Substitutions in a nanobody designed against a probable nicotinate-nucleotide adenylyltransferase

The starting design is a 124-residue nanobody (VHH) that sits with its CDR2 and CDR3 loops against the helices and adjoining loops of its target, a probable nicotinate-nucleotide adenylyltransferase from Pseudomonadota. All structures and outcomes here are a structural model's predictions, plausible but untested by experiment.

Target sequence: MKIGILGGTFDPPHIGHLNISLEAIKKFQLNKVIWLITKKNPLKKKNSMDDVFHRIKLCNEFVKKNKNIIKIQYTEEKTGSNFLFDNIGYIIKKSVNHNYYFIMGADSFVKFNQWKKYNEILNKLSIIVINRPEFSIKSLNSIAAKKLEKYKSLNLVSKDKQHRWYFLSTKGMNVSSSKIKKTVNAN

Starting design: EVQLLESGGGEVQPGGSLRLSCAASGFTFDTSNMSWYRQAPGKQREWVSIILLLDVTFYAESVKGRFTISRDNAKNTLYLQMSSLRAEDTAVYYCAVIPFRTSFPLPNPKVDYWGQGTLVTVKP

A model of the two together, with the target as the first chain:
């Protein structure tokens, strides 16, 4: 099976999280996406397990009708780590017979080099970078993009078992000058 | 150029049914988030329903169980099947294209494109 992993706070979950997941499912023919909840929310002074349980509940209610394709997981208590590298490793180790894809926004990819063992993550899974407006140039010129350049692929179908990273454009909605007019500033 | 043309509005008795259609052109329909909104006289425009990729749907609480959003990607047409209609459903109904990768709360998204609207009148 092909399984995506989308990390985030999901505080609260919203249509954007689901849209990124559905786009990855369609483009890469994923069977499901795991929403991997992180305990730390930088908008809060203290992050409790009650807060994590509340976010799990909100996510389960939000995807209630889509449980066949969206799964909710929190693994940091099992791993003793808040690093995504360790928690992704835990998920893969429990079910080794699947092809895994890490899904992240281009805004996160700009800072991806700050993640624990970011240059080794392709030893575990492929990466899908979902383009965000305003982050296309920054993300493609990031430290991580440069370091991992030889693993970048334009082909969505892998011919080997080499993990790759992919940059998924916003071509699903072809943006024209009319979209720019809708965002016209008040001058 | 993006065009959204609603049809199927009209007068109906309470408890009746109508099916709205929205013919769409000028964009990649099958990868777009499509939505219905409505505006009652003297009220703000409010969200009704949205359909995402893989036909994943959400509904406003006020219409849940009575309205069904769907689409036909081969015909570039969005539908709203309305049943058990009530006087408070009287409004102009609008087809809308919702921003790709939106992070908005459902009631108040920034809409990329609006349709012309079709009037639904449920008699008192």
């Amino acid at each position: 099976m092909k399984i995506g992993i989308l990390g985030g706070t999901f505080d609260p979950p919203h249509i954007g999280h689901l849209n990124i997941s559905l786009e990855a499912i369609k483009k890469f023919q994923l069977n499901k996406v795991i929403w991997l909840i992180t305990k730390k929310n930088p908008l809060k002074k203290k992050n409790s397990m009650d807060d994590v349980f509340h976010r799990i509940k909100l996510c389960n209610e939000f995807v209630k009708k889509n449980k066949n394709i969206i799964k909710i997981q929190y693994t940091e208590e099992k791993t003793g780590s808040n690093f995504l590298f360790d928690n992704i490793g835990y998920i893969i180790k429990k079910s080794v017979n699947h092809n895994y894809y890490f899904i992240m926004g281009a805004d996160s990819f700009v800072k991806f080099n700050q993640w624990k063992k970011y240059n080794e993550i392709l030893n575990k899974l492929s990466i899908i970078v979902i383009n965000r407006p305003e982050f296309s140039i920054k993300s493609l010129n990031s430290i991580a993009a440069k370091k991992l350049e030889k693993y970048k692929s334009l082909n969505l179908v892998s011919k080997d078992k080499q993990h790759r990273w992919y940059f998924l454009s916003t071509k699903g909605m072809n943006v024209s000058s009319s979209k720019i007019k809708k965002t016209v500033n008040a001058n | 150029e993006v065009q959204l043309l609603e049809s199927g509005g009209g007068e109906v008795q309470p408890g009746g049914s109508l099916r709205l259609s929205c013919a769409a052109s000028g964009f990649t329909f099958d990868t777009s988030n499509m939505s219905w909104y409505r505006q009652a006289p003297g009220k703000q425009r409010e969200w009704v329903s949205i359909i995402l990729l893989l036909d994943v749907t959400f509904y406003a609480e006020s219409v849940k169980g009575r309205f069904t959003i769907s689409r036909d990607n081969a015909k570039n047409t969005l539908y709203l099947q309305m049943s058990s209609l009530r006087a408070e459903d009287t409004a102009v109904y609008y087809c809308a294209v919702i921003p790709f990768r939106t992070s908005f709360p459902l009631p108040n998204p920034k809409v990329d494109y609006w349709g012309q609207g079709t009037l639904v009148t449920v008699k008192p």

Numbering runs sequentially along each chain, without an antibody scheme. In CDR2, binder Leu52, Leu53, Leu54, Val56 and Phe58 cover a largely hydrophobic patch around target Ile15, Leu18, Leu22, Ile25 and Phe62. In CDR3, binder Arg101 forms a salt bridge with target Glu23, and binder Leu106 rests on target Ile15. Each mutant is made from, and compared with, the working design, meaning the best so far.

1. Binder Phe100, in CDR3, lies against target Glu23 and Thr170. Would F100H hurt how this binder sticks to the target?

Result: Yes, it is predicted to hurt, and Phe100 stays. The mutant cannot be placed reliably on the target, so there are no new contacts to explain the loss.

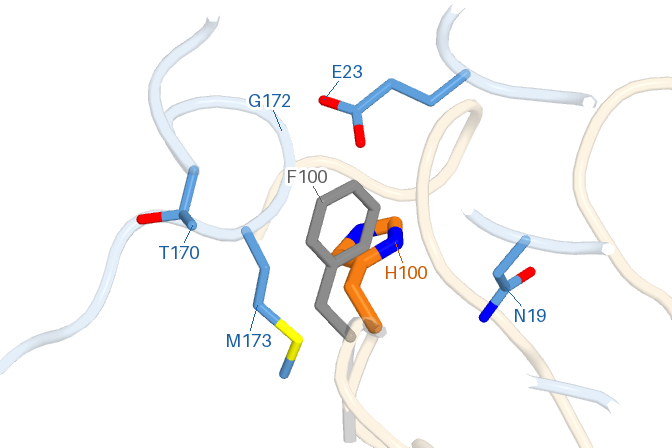
F100H laid onto the earlier design's pose, with the old side chain gray, the new one orange, and target Asn19, Glu23 and Thr170 among the blue residues. Throughout, dashed lines are the polar contacts of just the one model drawn; a bond that most other predictions lack is treated as absent in the text.

2. Binder Pro109, in CDR3, makes no consistent contact with the target. What does P109L do to the predicted affinity?

Result: It raises it, and this mutant becomes the working design. Leu109 reaches target Ile15, probably extending the hydrophobic interface, and removing proline may also let the loop settle differently. Elsewhere, binder Arg101 gains contact with target Ile20, and binder Thr102 gains a backbone hydrogen bond to target His14.

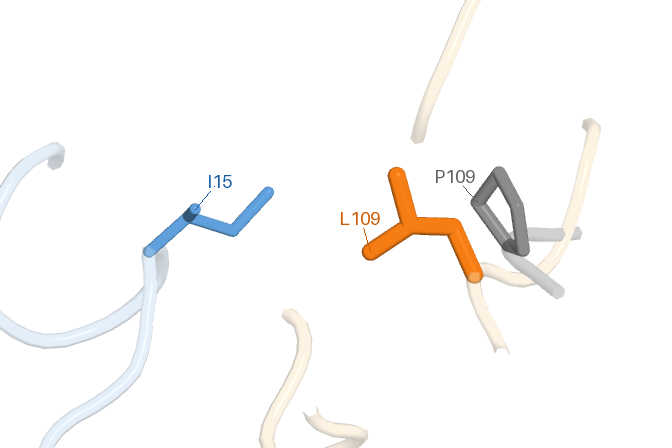
P109L with target Ile15.

3. Binder Phe100 now touches target Asn19 and Glu23, with a backbone hydrogen bond to Asn19, while binder Ser103 rests on target His14. Is F100H together with S103N deleterious to binding?

Result: No, the pair is computed to be neutral, and it is not kept. His100 retains the backbone bond, hydrogen-bonds to Glu23 and meets target Thr170 and Gly172, while Asn103 stays on His14. The Arg101 and Thr102 contacts gained with P109L disappear, perhaps offsetting the new ones. This differs from mutant 1, but either Leu109 or Asn103 could be why.

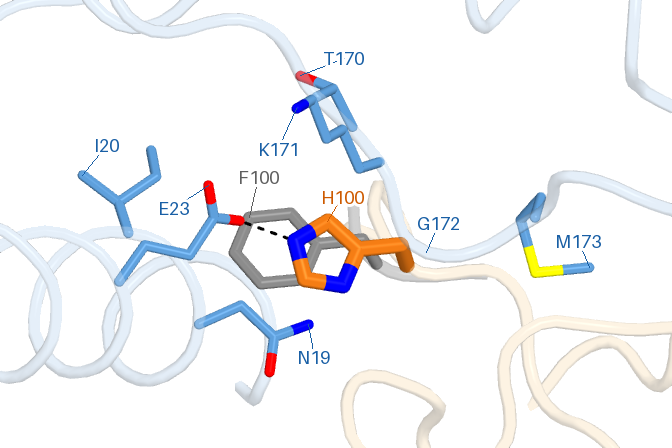
F100H with target Asn19, Glu23, Thr170 and Gly172.

4. Binder Thr31, in CDR1, leans on target Lys171. Would T31N weaken the binder's hold?

Result: No real effect is predicted, and Thr31 stays. Asn31 only grazes target Lys26 and Lys171, suggesting a peripheral site where either small polar residue serves.

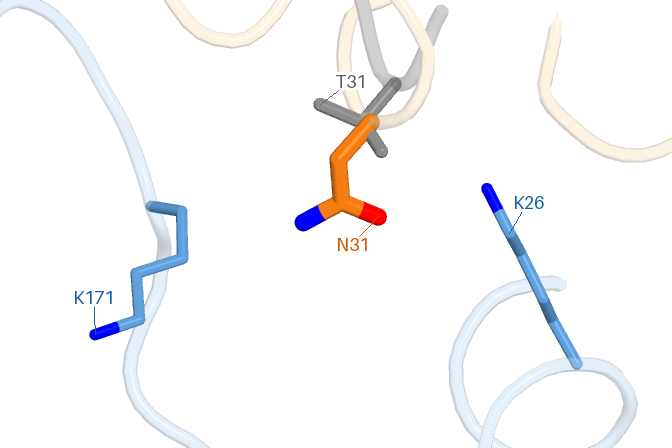
T31N with target Lys26 and Lys171.

5. In CDR3, binder Thr102 touches target Ile15, and its backbone hydrogen-bonds to target His14 and the backbone of target Gly16. Binder Ser103 also touches His14. What do T102Y and S103P together do to affinity?

Result: They are predicted to lower it sharply, and both are dropped. No reliable pose emerges. Tyrosine may be too bulky for such a close approach, and proline may distort the hydrogen-bonded backbone, but their effects cannot be separated.

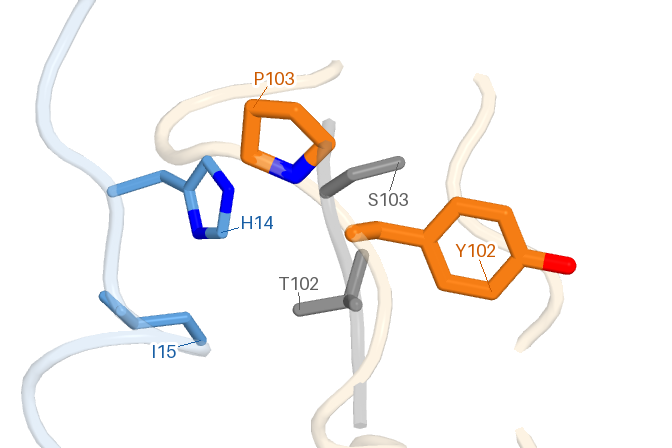
T102Y and S103P laid onto the earlier design's pose, with target His14 and Ile15.

6. Binder Phe100 still lies against target Asn19 and Glu23. Is F100Q deleterious to binding?

Result: No, it is modelled as neutral, and the working design stands. Gln100 loses that packing but keeps the backbone hydrogen bond to Asn19. Binder Arg101 leaves target Ile20 and the like-charged target Arg132, forming a salt bridge with Glu23 and a hydrogen bond to target Thr170. That exchange may compensate for the missing ring.

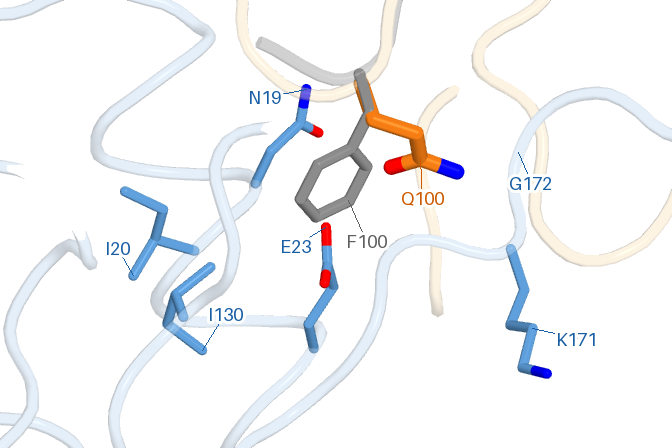
F100Q with target Asn19, Ile20 and Glu23.

7. Binder Arg101 contacts target Ile20 and Arg132, which puts two positive charges close together. Would the charge reversal R101D hurt binding?

Result: No, little change is expected, and Arg101 stays. The binder shifts, and Asp101 forms a salt bridge with Arg132 but does not reach Ile20. The better charge pairing may be balanced by the lost packing.

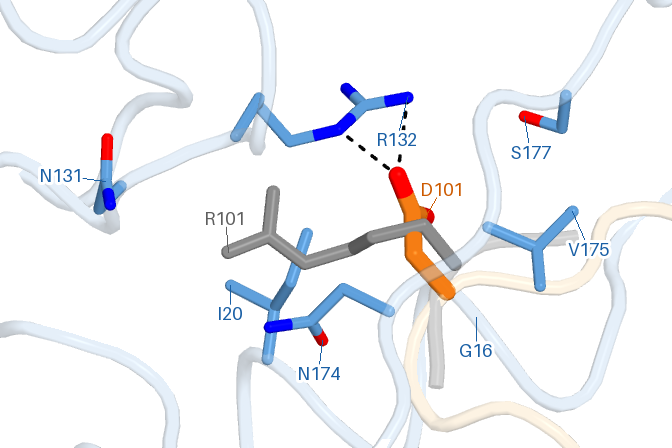
R101D with target Ile20, Asn131 and Arg132.

8. Binder Gly26, in CDR1, makes a backbone hydrogen bond to target Asn174, and binder Leu54, in CDR2, sits against target Ile25. What do G26T and L54V together do to affinity?

Result: Predicted affinity falls steeply, and neither is kept. The model finds no convincing placement for this mutant. Threonine may resist a backbone shape that glycine allows, and the shorter valine may fall short of Ile25. Either or both could be responsible.

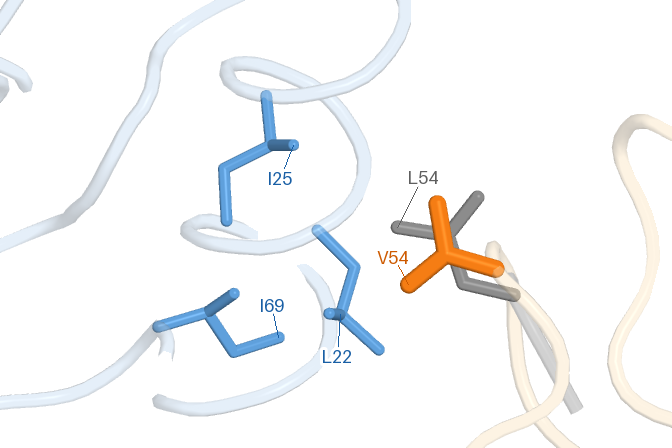
L54V with target Leu22, Ile25 and Ile69.

9. Binder Ser32, in CDR1, just brushes target Met173. Is S32M deleterious to binding?

Result: Yes, it is predicted to be deleterious, and Ser32 stays. Met32 settles against target Gly172 and Met173, but binder Thr102 loses its backbone hydrogen bond to target His14. The added bulk may gain local contact at the expense of how CDR3 sits.

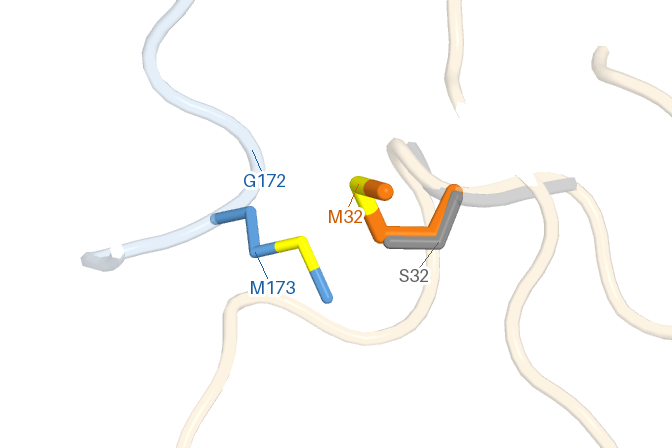
S32M with target Gly172 and Met173.

10. Binder Val56, in CDR2, touches target Leu22 and Asn66, while binder Arg101 touches target Ile20 and Arg132. Would V56M with R101D hurt how the binder sticks?

Result: Yes, the pair is expected to hurt, and it is set aside. Met56 keeps valine's contacts and adds target Leu18, while Asp101 again pairs with Arg132. Since R101D alone is neutral, suspicion falls on V56M, by itself or in combination. The contacts show no clear cause, though flexible methionine may fit less well than compact valine.

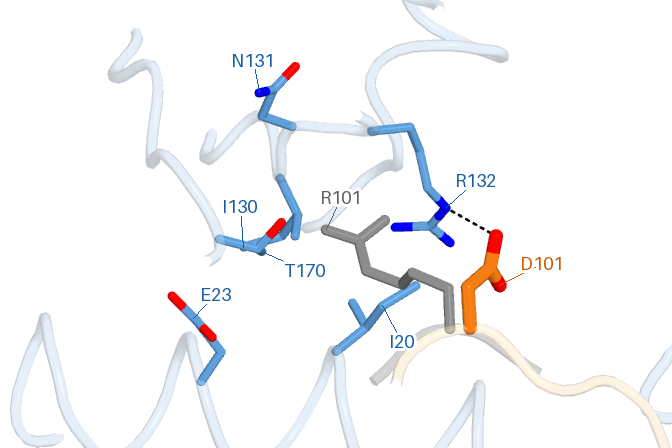
R101D with target Ile20, Glu23 and Arg132.

11. Binder Phe27, in CDR1, rests on target Met173. What does F27L do to affinity?

Result: Nothing meaningful; computed affinity holds steady, and Phe27 stays. The pose shifts and Leu27 has no lasting contact with the target, which suggests that the ring's contact is dispensable.

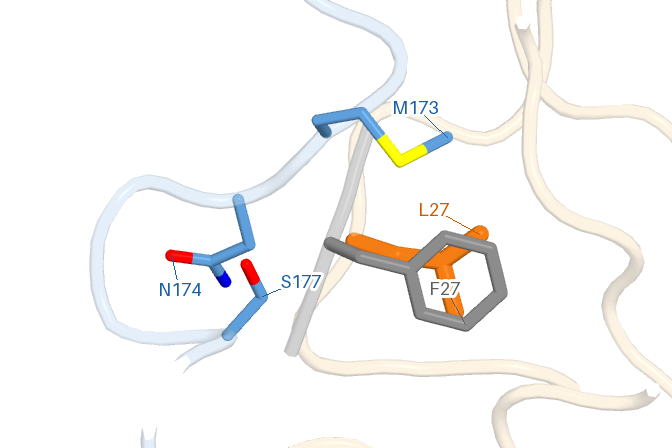
F27L with target Met173, Asn174 and Ser177.

12. Binder Phe58, in CDR2, lies against target Leu18 and Phe62. Is F58M deleterious to binding?

Result: Yes, predicted binding weakens, and Phe58 stays. Met58 keeps only Phe62. The binder shifts, its Arg101 leaving target Ile20 and its Ser103 leaving target His14. A rigid ring spanning two hydrophobic residues may help set the orientation of the whole nanobody.

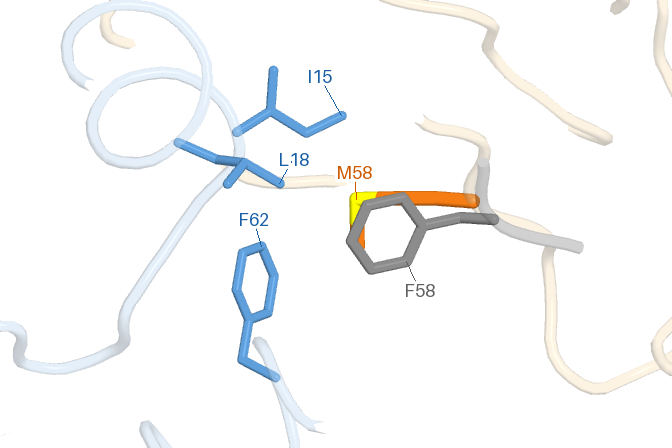
F58M with target Ile15, Leu18 and Phe62.

13. Binder Asp30, in CDR1, grazes target Lys26, and binder Phe100 contacts target Asn19 and Glu23. Would D30S with F100R hurt binding?

Result: No, the pair is actually predicted to help, and both enter the working design. Ser30 has no stable target contact. Arg100 keeps the backbone bond to Asn19, lies along target Glu23 and Met173, and forms a salt bridge with Glu23. Binder Arg101 gives up target Ile20 and also pairs with Glu23. Charge complementarity is a plausible reason, although neither substitution is tested alone.

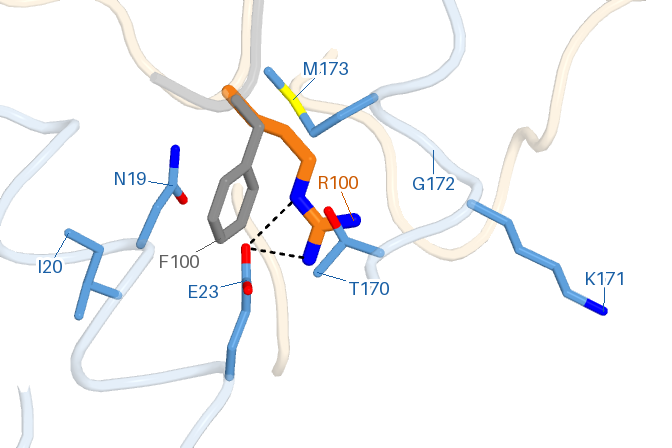
F100R with target Asn19, Glu23 and Met173.

14. Binder Phe58 spans target Leu18 and Phe62, while binder Leu109 now only skims target Ile15. What do F58I and L109W together do to affinity?

Result: They lower the modelled affinity and are dropped. Ile58 keeps both of the ring's partners, both new residues touch Ile15, and binder Val56 gains Leu18. However, the pose shifts, and binder Leu54, Thr102 and Ser103 lose their packing against target Lys26, Ile15 and His14, respectively. This echoes the loss of the ring in mutant 12, but the bulky tryptophan could also be the cause.

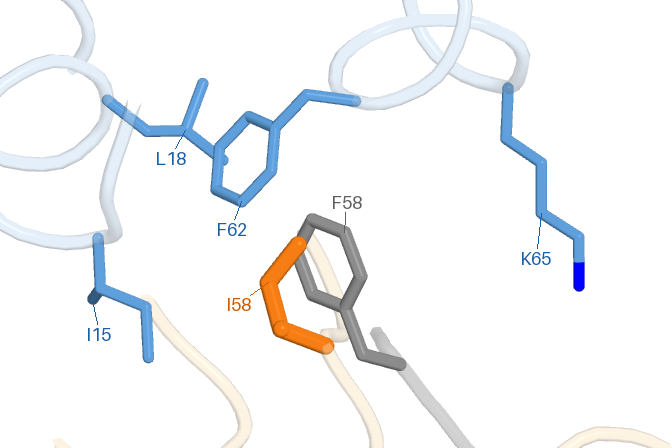
F58I with target Ile15, Leu18, Phe62 and Lys65.

15. Binder Phe104, in CDR3, makes only glancing contact with target His14. Is F104T deleterious to binding?

Result: No, it is predicted to be advantageous, and it joins the working design. Thr104 touches His14 just as lightly, while binder Arg101 loses a hydrogen bond to the backbone of target Asn131 and its contact with target Arg132. These changes do not readily explain the gain.

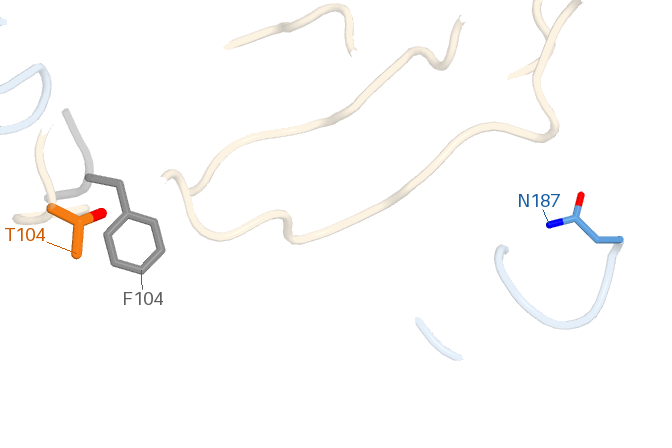
F104T with target Asn187.

Mutant 15 is the best design overall. It carries D30S, F100R, F104T and P109L and ranks far above the start, with moderate confidence in its predicted interface.

Final design: EVQLLESGGGEVQPGGSLRLSCAASGFTFSTSNMSWYRQAPGKQREWVSIILLLDVTFYAESVKGRFTISRDNAKNTLYLQMSSLRAEDTAVYYCAVIPRRTSTPLPNLKVDYWGQGTLVTVKP

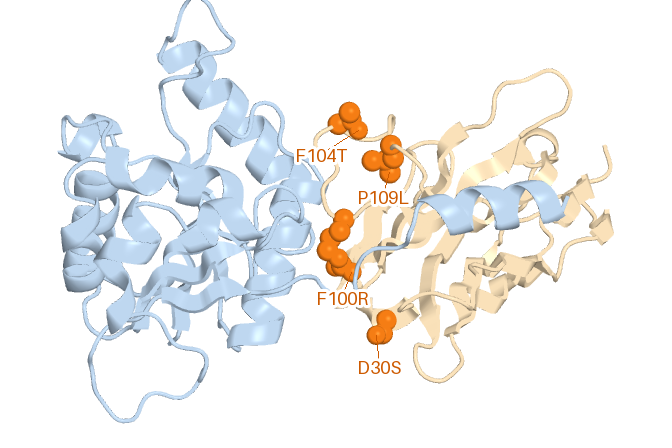
The whole final complex, with the target pale blue, the binder pale orange and the side chains that differ from the start as orange spheres.

Against this target, the predictions favor hydrophobic cover for the patch formed by its Ile15, Leu18, Leu22, Ile25 and Phe62. Binder leucines 52, 53, 54 and 106 supply much of it, together with a compact valine at 56 and an aromatic ring at 58. At binder position 109, leucine is preferred to proline.

In CDR3, the favored arrangement has binder Arg100 and Arg101 paired with target Glu23, and backbone hydrogen bonds from binder positions 100 and 102 to target Asn19 and Gly16. Positions 100 and 101 can tolerate some other polar side chains, while the best design has small polar ones at 102 to 104.

The predictions argue against methionine at binder position 32 or 58, and probably at 56. They also disfavor F58I with L109W and, most strongly, T102Y with S103P and G26T with L54V. Extra local contact is a poor guide here, especially when it comes with a loosening of CDR3 around target His14 and Ile15.